# Reshaping an antibody against a 4Fe-4S ferredoxin domain

The target is a 4Fe-4S ferredoxin iron-sulfur binding domain protein from Thermoproteaceae. Its binding site is mostly loop, with some helix, and mixes cysteines and hydrophobic side chains with exposed backbone and arginines.

Target sequence: MNFRLRVEVLSNCVGCGICWTVCPKGVLAGRLRSKAYVLNESLCSGCFSCQNNCPYSAIRVTPIQY

Starting antibody Fv: VH: QVQLVQSGAEVKKPGSSVKVSCKASGGTDSDYYISWVRQAPGQGLEWMGWILLYIGLKNYAQKFQGRVIITADESSNTAYMELNSLKSEDTAVYYCAKQQEITMTPEKQLSSLPLSIWGQGTMVTVSS VL: DIVLTQTPLSLPVSLGDQASISCRSSQSLVYSYGNTLLHWYLQKPGQSPKLLIYKVSNRASGVPDRFSGSGSGTDFTLKISRVEAEDLGVYFCSQDTRPFRTTFGAGTKLELK

The two are predicted to dock like this:
Amino acid sequence: MNFRLRVEVLSNCVGCGICWTVCPKGVLAGRLRSKAYVLNESLCSGCFSCQNNCPYSAIRVTPIQY
Amino acid sequence: QVQLVQSGAEVKKPGSSVKVSCKASGGTDSDYYISWVRQAPGQGLEWMGWILLYIGLKNYAQKFQGRVIITADESSNTAYMELNSLKSEDTAVYYCAKQQEITMTPEKQLSSLPLSIWGQGTMVTVSS
Amino acid sequence: DIVLTQTPLSLPVSLGDQASISCRSSQSLVYSYGNTLLHWYLQKPGQSPKLLIYKVSNRASGVPDRFSGSGSGTDFTLKISRVEAEDLGVYFCSQDTRPFRTTFGAGTKLELK
């Protein structure tokens, strides 16, 4: 069975920019103060750098079987 | 163009504290990181920490953890660096500097973070 | 923390000479999107540091084309093709690959013989 990764930006995101700075694949985007958004979820490699470095725990990466 | 203007020189006794201000002017927002970097006479540059101005999110260099407090006042576009328990080794010029663009959008794909704009520096002298 | 080692620490030159300054990193500086986060600053006497080169080889605004940067991985070089009097001062390399945790090389003083 294949897995895809769902990348979510939760409502408590403050737009600090850490997540889109640490993502090696260009999955996340944004500008400071504005909530980050998912630009291209299909590029996610599951490294969890965005989730692990978010100081507000506002990034969630979830494996989803399909 | 953003300019960073720092508070004036200070002379302090050992064991006291100092608080240096860094006011950003000439820009239209407060959406940036400010780093603090110091330089002892005749020595190199030493990063102390950063702050994201509008939310007060901060990070400190391990050497200064427990002695430095970096704060911000978004309404005045001012960052502050307070260094406590001063020693003669803390005699230095203290700089604030702005991080370069960290925007990542389809229209503007910039994620480089060099320190591109520096304040004029604040000399802090610690003498007994 | 990542250590940056600059050589030489002092570089005496005559005006018009070519100058070359090395910076070596204790770890790879390749980071997000394949960017190599190695930067160069010049500090002239009595002045704040000024950004010269960012991400290895990109000249900052207003920096003359006699300045060039090169390198990859852990080994980097700043070159000045023809040194002018305004180029004298201390050159620092820096990196910021551990989300914004900046470190600096010890500096290279470019000075007249």

Residues are numbered sequentially along each chain, not by an antibody convention. All structures here, and every gain, loss or tie, are computed rather than measured. Each mutant is built on and compared with the working design, the best one so far.

## Heavy-chain D31S/Y54T

With D31S in CDR-H1 and Y54T in CDR-H2, predicted affinity is much lower. The original aspartate forms a salt bridge with target R33, while the tyrosine lies against that arginine and hydrogen-bonds to the target backbone at V14, G15 and R33. Serine lacks the charge and threonine the reach, which may explain why no reliable binding pose emerges.

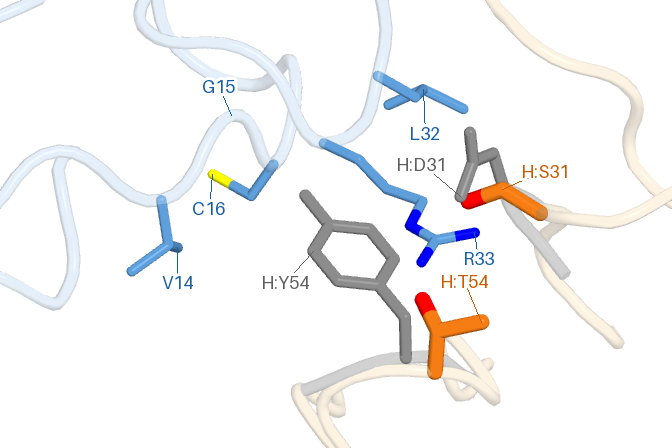
Heavy-chain D31S/Y54T near target V14, G15 and R33, with old side chains gray, new ones orange and target residues blue. Each close-up shows one of several predicted models, with close polar atoms joined by dashes; the text goes by what most predictions agree on, which may be fewer bonds.

## Heavy-chain L57P/S111K

Combining L57P in CDR-H2 with S111K in CDR-H3 sharply reduces predicted binding. The leucine rests against target C16 and P55, whereas the serine has no stable contact. Proline could remove that nonpolar cover and distort the loop, but the mutant's placement is too uncertain to tell.

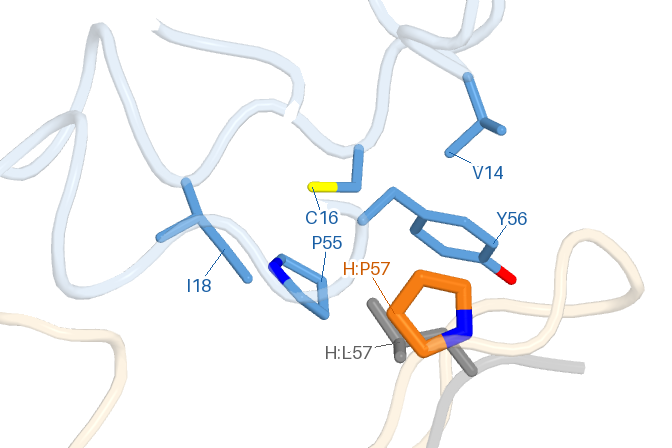
Heavy-chain L57P beside target C16 and P55.

## Heavy-chain L52E/I55F

The CDR-H2 pair L52E/I55F gives far lower predicted affinity. The leucine normally meets target C16 and the isoleucine target V14. No dependable pose is found, perhaps because a charge and a bulky ring fit this nonpolar patch poorly.

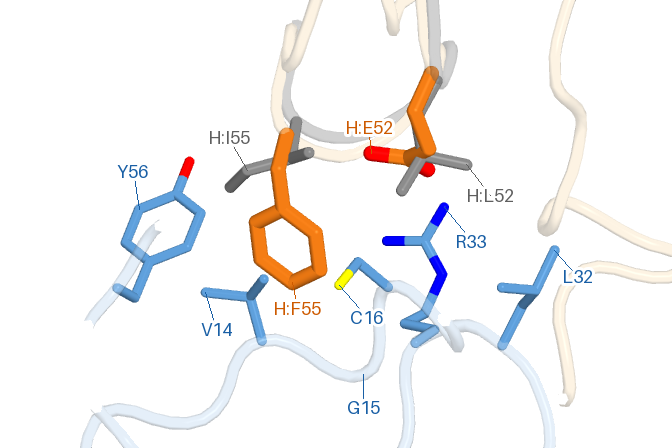
Heavy-chain L52E/I55F, overlaid on the earlier design's pose, near target V14 and C16.

## Heavy-chain Y33H and light-chain Y33N

When both CDR1 tyrosines are replaced, predicted binding is greatly reduced. Heavy-chain Y33 hydrogen-bonds to the target's C16 backbone and contacts its L32; light-chain Y33 lies over target G26. Smaller polar residues may not span these gaps, although the mutant has no trustworthy pose to inspect.

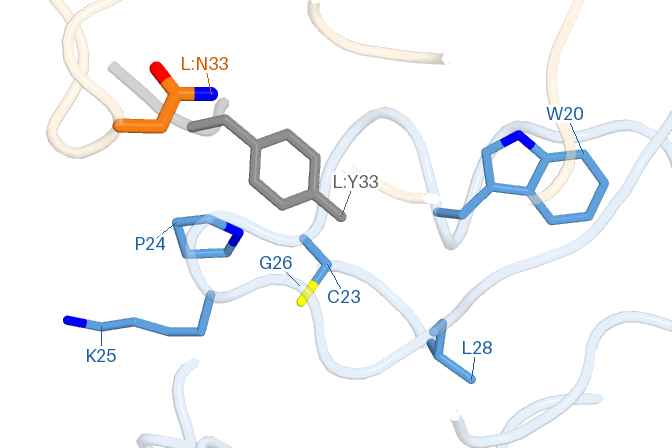
Light-chain Y33N, overlaid on the earlier design's pose, near target P24, G26 and L28.

## Heavy-chain L52M/T105N

Predicted affinity is much lower with L52M in CDR-H2 and T105N in CDR-H3, and the docking becomes uncertain. The original threonine only grazes target A29 and Y37. Methionine keeps the leucine's nonpolar character, so hydrophobicity alone may not suffice beside target C16, though either replacement could be responsible.

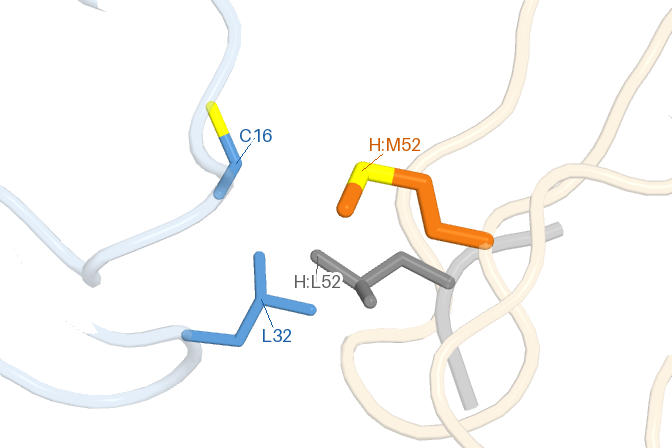
Heavy-chain L52M beside target C16 and L32.

## Heavy-chain I102L/M104A

The CDR-H3 replacements I102L/M104A improve predicted binding, and this mutant becomes the working design. Heavy-chain residue 102 loses its backbone hydrogen bond to target W20, but keeps target L32 and reaches T21. The alanine gives up target A29 while retaining W20 and a backbone-to-backbone bond with G30.

Light-chain S32 also gains contact with target T21, and light-chain Y33 bonds to the target's L28 backbone. A less bulky CDR-H3 may let the light chain settle closer.

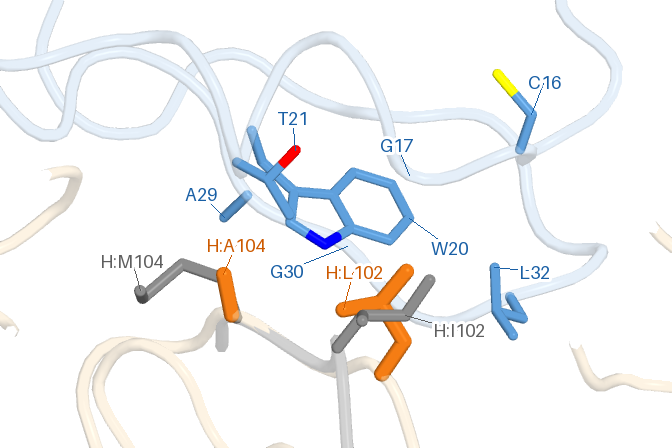
Heavy-chain I102L/M104A among target W20, T21, G30 and L32.

## Heavy-chain D31F/P106L

With D31F in CDR-H1 and P106L in CDR-H3, predicted affinity falls steeply. Phenylalanine cannot form the salt bridge to target R33, and leucine lacks the rigidity of the proline that sits against target L39. Either could matter, since the mutant cannot be placed with confidence.

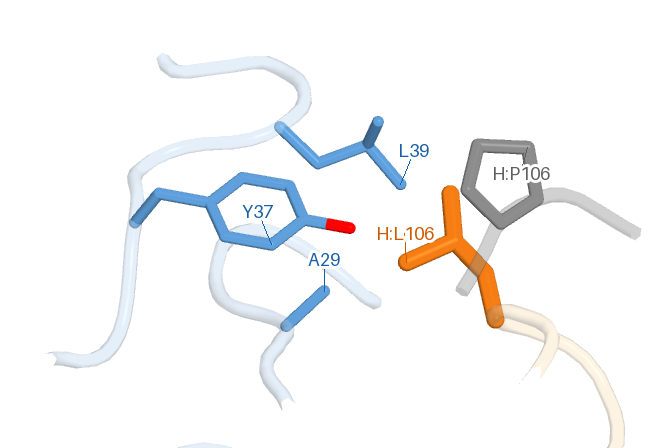
Heavy-chain P106L near target A29, Y37 and L39.

## Heavy-chain L113V and light-chain P99I

Pairing L113V in CDR-H3 with P99I in CDR-L3 gives higher predicted affinity, and both are carried forward. Heavy-chain residue 113 has no lasting target contact before or after. The light-chain isoleucine keeps proline's contacts with target I18 and V22 and adds N53, suggesting that a branched side chain covers this helical surface better. Elsewhere, heavy-chain K108 meets target L43 and light-chain Y33 meets target W20.

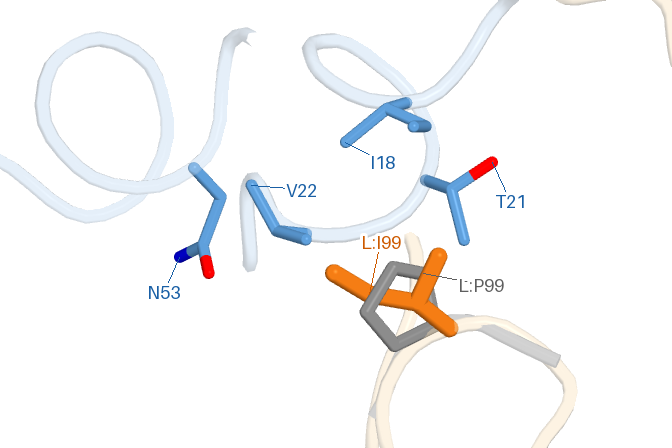
Light-chain P99I against target I18, V22 and N53.

## Heavy-chain A104G/L110W

Predicted binding is reduced by A104G/L110W in CDR-H3. Glycine preserves the backbone bond to target G30 but loses the contacts that alanine makes with target W20 and A29 in the working design, suggesting that the methyl group is useful. Tryptophan reaches target T21, where leucine only brushed W20. Light-chain CDR-L1 gains backbone hydrogen bonds, but contacts with target R31 and L43 disappear.

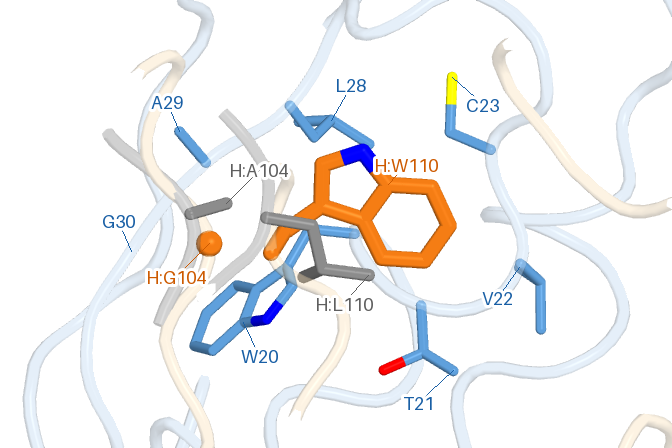
Heavy-chain A104G/L110W near target W20, T21, A29 and G30.

## Light-chain S32Y/G34D

The CDR-L1 mutant S32Y/G34D has lower predicted affinity. Tyrosine trades serine's contact and hydrogen bond at target T21 for contact with V22, and aspartate loses glycine's faint touch on target P24. Neighboring light-chain Y33 loses target W20 and its backbone bond to C23, so the larger residues may displace the loop.

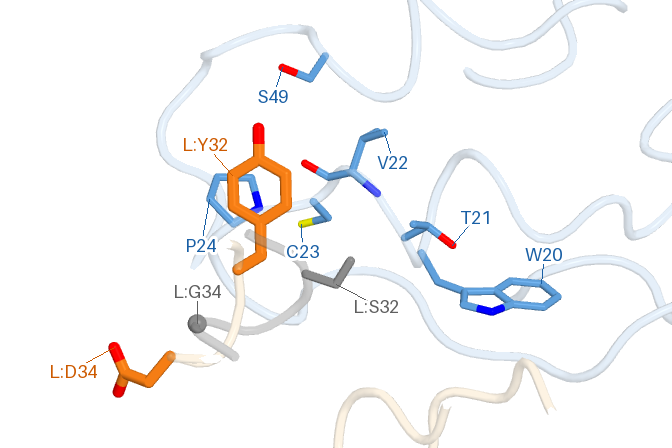
Light-chain S32Y/G34D near target T21, V22 and P24.

## Heavy-chain I55P and light-chain S32R

Together, I55P in CDR-H2 and S32R in CDR-L1 strongly reduce predicted binding. Proline only skims target V14 and Y56, both contacted by the isoleucine. Adjacent heavy-chain Y54 loses its bonds to the target backbone at G15 and R33, possibly because proline reshapes the loop. The arginine leaves target T21 to bond with the W20 backbone and lie against P24.

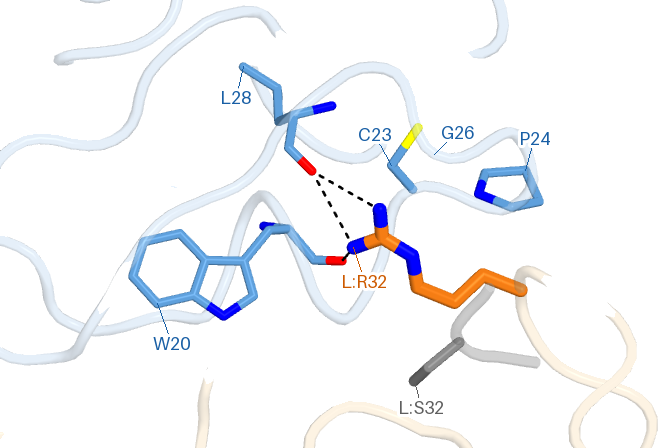
Light-chain S32R near target W20 and P24, with the old binder overlaid on the new pose.

## Heavy-chain I34L/T103V

Predicted affinity is higher with I34L in CDR-H1 and T103V in CDR-H3, making this the working design. Heavy-chain residue 34 stays out of steady contact. Valine, like threonine, lies against target R31, and its extra methyl may suit the arginine's aliphatic stem. Heavy-chain L102 and L110 both gain target W20, perhaps outweighing the lost contacts of heavy-chain K108 with target L43 and light-chain Y31 with target T21.

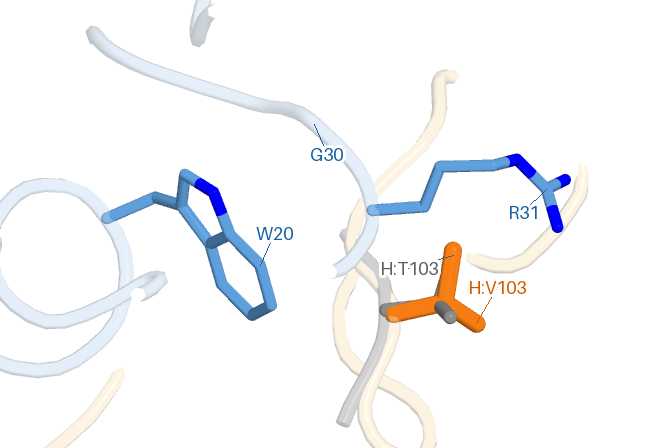
Heavy-chain T103V beside target W20, G30 and R31.

## Heavy-chain I55W/L102Y

Introducing I55W in CDR-H2 and L102Y in CDR-H3 makes predicted affinity far lower. Tryptophan spreads from target V14 across G15, C16, L32 and R33, while tyrosine adds hydrogen bonds to target W20 and T21. However, heavy-chain S30 and D31 lose target R33, including the salt bridge. The new contacts apparently do not repay that loss.

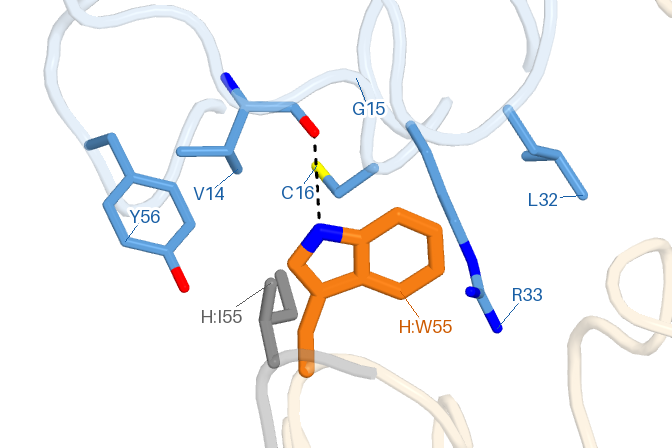
Heavy-chain I55W among target V14, C16, L32 and R33.

## Heavy-chain L52D and light-chain G34E

With L52D in CDR-H2 and G34E in CDR-L1, predicted binding is severely reduced and no convincing pose remains. The original glycine has only marginal contact with target P24. The leucine covers target C16, where burying a carboxylate would probably be costly.

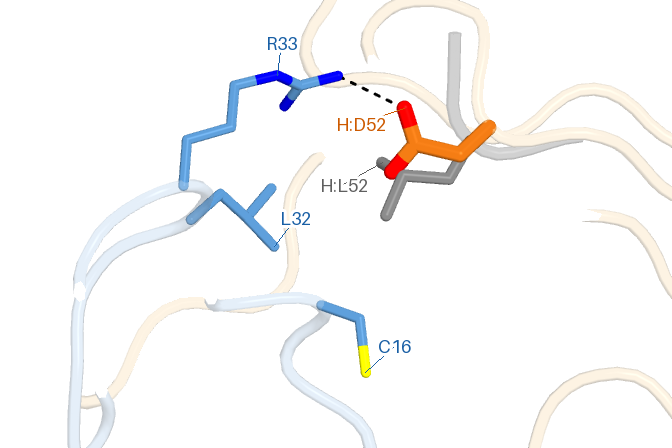
Heavy-chain L52D near target C16, L32 and R33.

## Heavy-chain Y54N and light-chain G34V

Y54N in CDR-H2 with G34V in CDR-L1 yields much lower predicted affinity. Valine, like glycine, just grazes target P24. Asparagine keeps none of the tyrosine's contacts, and other heavy-chain residues lose contacts with target R33, L32 and W20. As with threonine at this position, a short polar side chain seems unable to reach the target backbone.

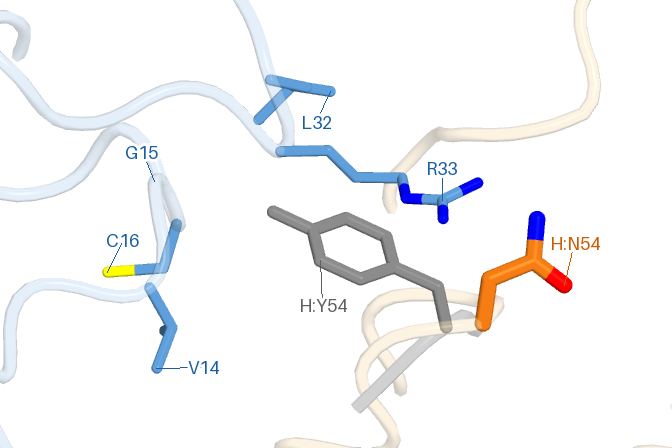
Heavy-chain Y54N near target V14, G15 and R33.

## Heavy-chain I55D and light-chain Y33F

Predicted binding is essentially unchanged by I55D in CDR-H2 with Y33F in CDR-L1, so the working design stays. Aspartate retains target V14 and adds contact and a hydrogen bond with Y56. Phenylalanine touches only target P24, giving up tyrosine's interactions with W20, C23, G26 and L28. Heavy-chain contacts with target C16 and W20 also thin out. The new bond may compensate, but the contacts do not fully explain the tie.

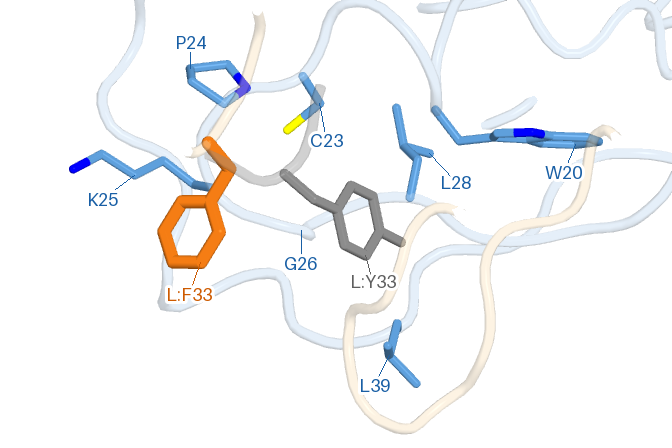
Light-chain Y33F near target W20, P24, G26 and L28.

## What the target wants from a binder

The best design carries heavy-chain I34L/I102L/T103V/M104A/L113V and light-chain P99I. Its predicted affinity is far higher than the starting antibody's, and its interface is modelled with confidence.

Final sequence: VH: QVQLVQSGAEVKKPGSSVKVSCKASGGTDSDYYLSWVRQAPGQGLEWMGWILLYIGLKNYAQKFQGRVIITADESSNTAYMELNSLKSEDTAVYYCAKQQELVATPEKQLSSVPLSIWGQGTMVTVSS VL: DIVLTQTPLSLPVSLGDQASISCRSSQSLVYSYGNTLLHWYLQKPGQSPKLLIYKVSNRASGVPDRFSGSGSGTDFTLKISRVEAEDLGVYFCSQDTRIFRTTFGAGTKLELK

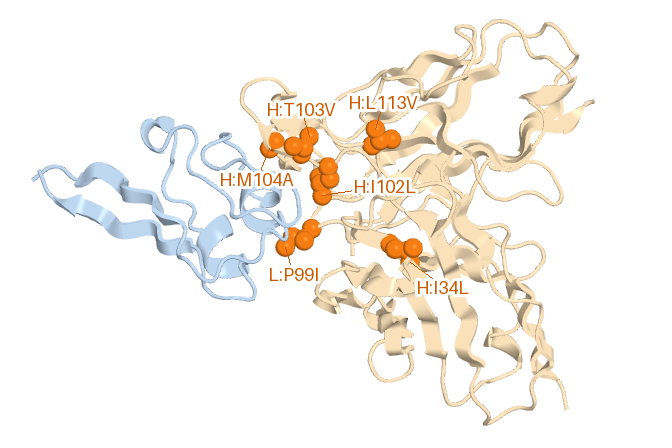
The final complex, with the target pale blue, the binder pale orange and side chains that differ from the start as orange spheres.

Because every mutant carries paired replacements, single-position preferences are inferences. The predictions favor securing target R33 with heavy-chain S30, D31 and framework E74, which supply a hydroxyl and acidic partners. They also favor tyrosines at heavy-chain 33 and 54, long enough to reach the target backbone, and leucines at heavy-chain 52 and 57 over target C16.

Around target W20, R31 and L32, modest aliphatic side chains fare best: heavy-chain L102, V103, A104 and L110. The light chain favors a small hydroxyl at position 32 for target T21 and a branched hydrophobe at 99 for target I18, V22 and N53.

Heavy-chain 55 and light-chain 33 allow some latitude, at least as the aspartate and phenylalanine pair. The predictions argue against charge at heavy-chain 52, prolines or added bulk in CDR-H2, larger residues at light-chain 32 and 34, and new contacts gained at the expense of target R33.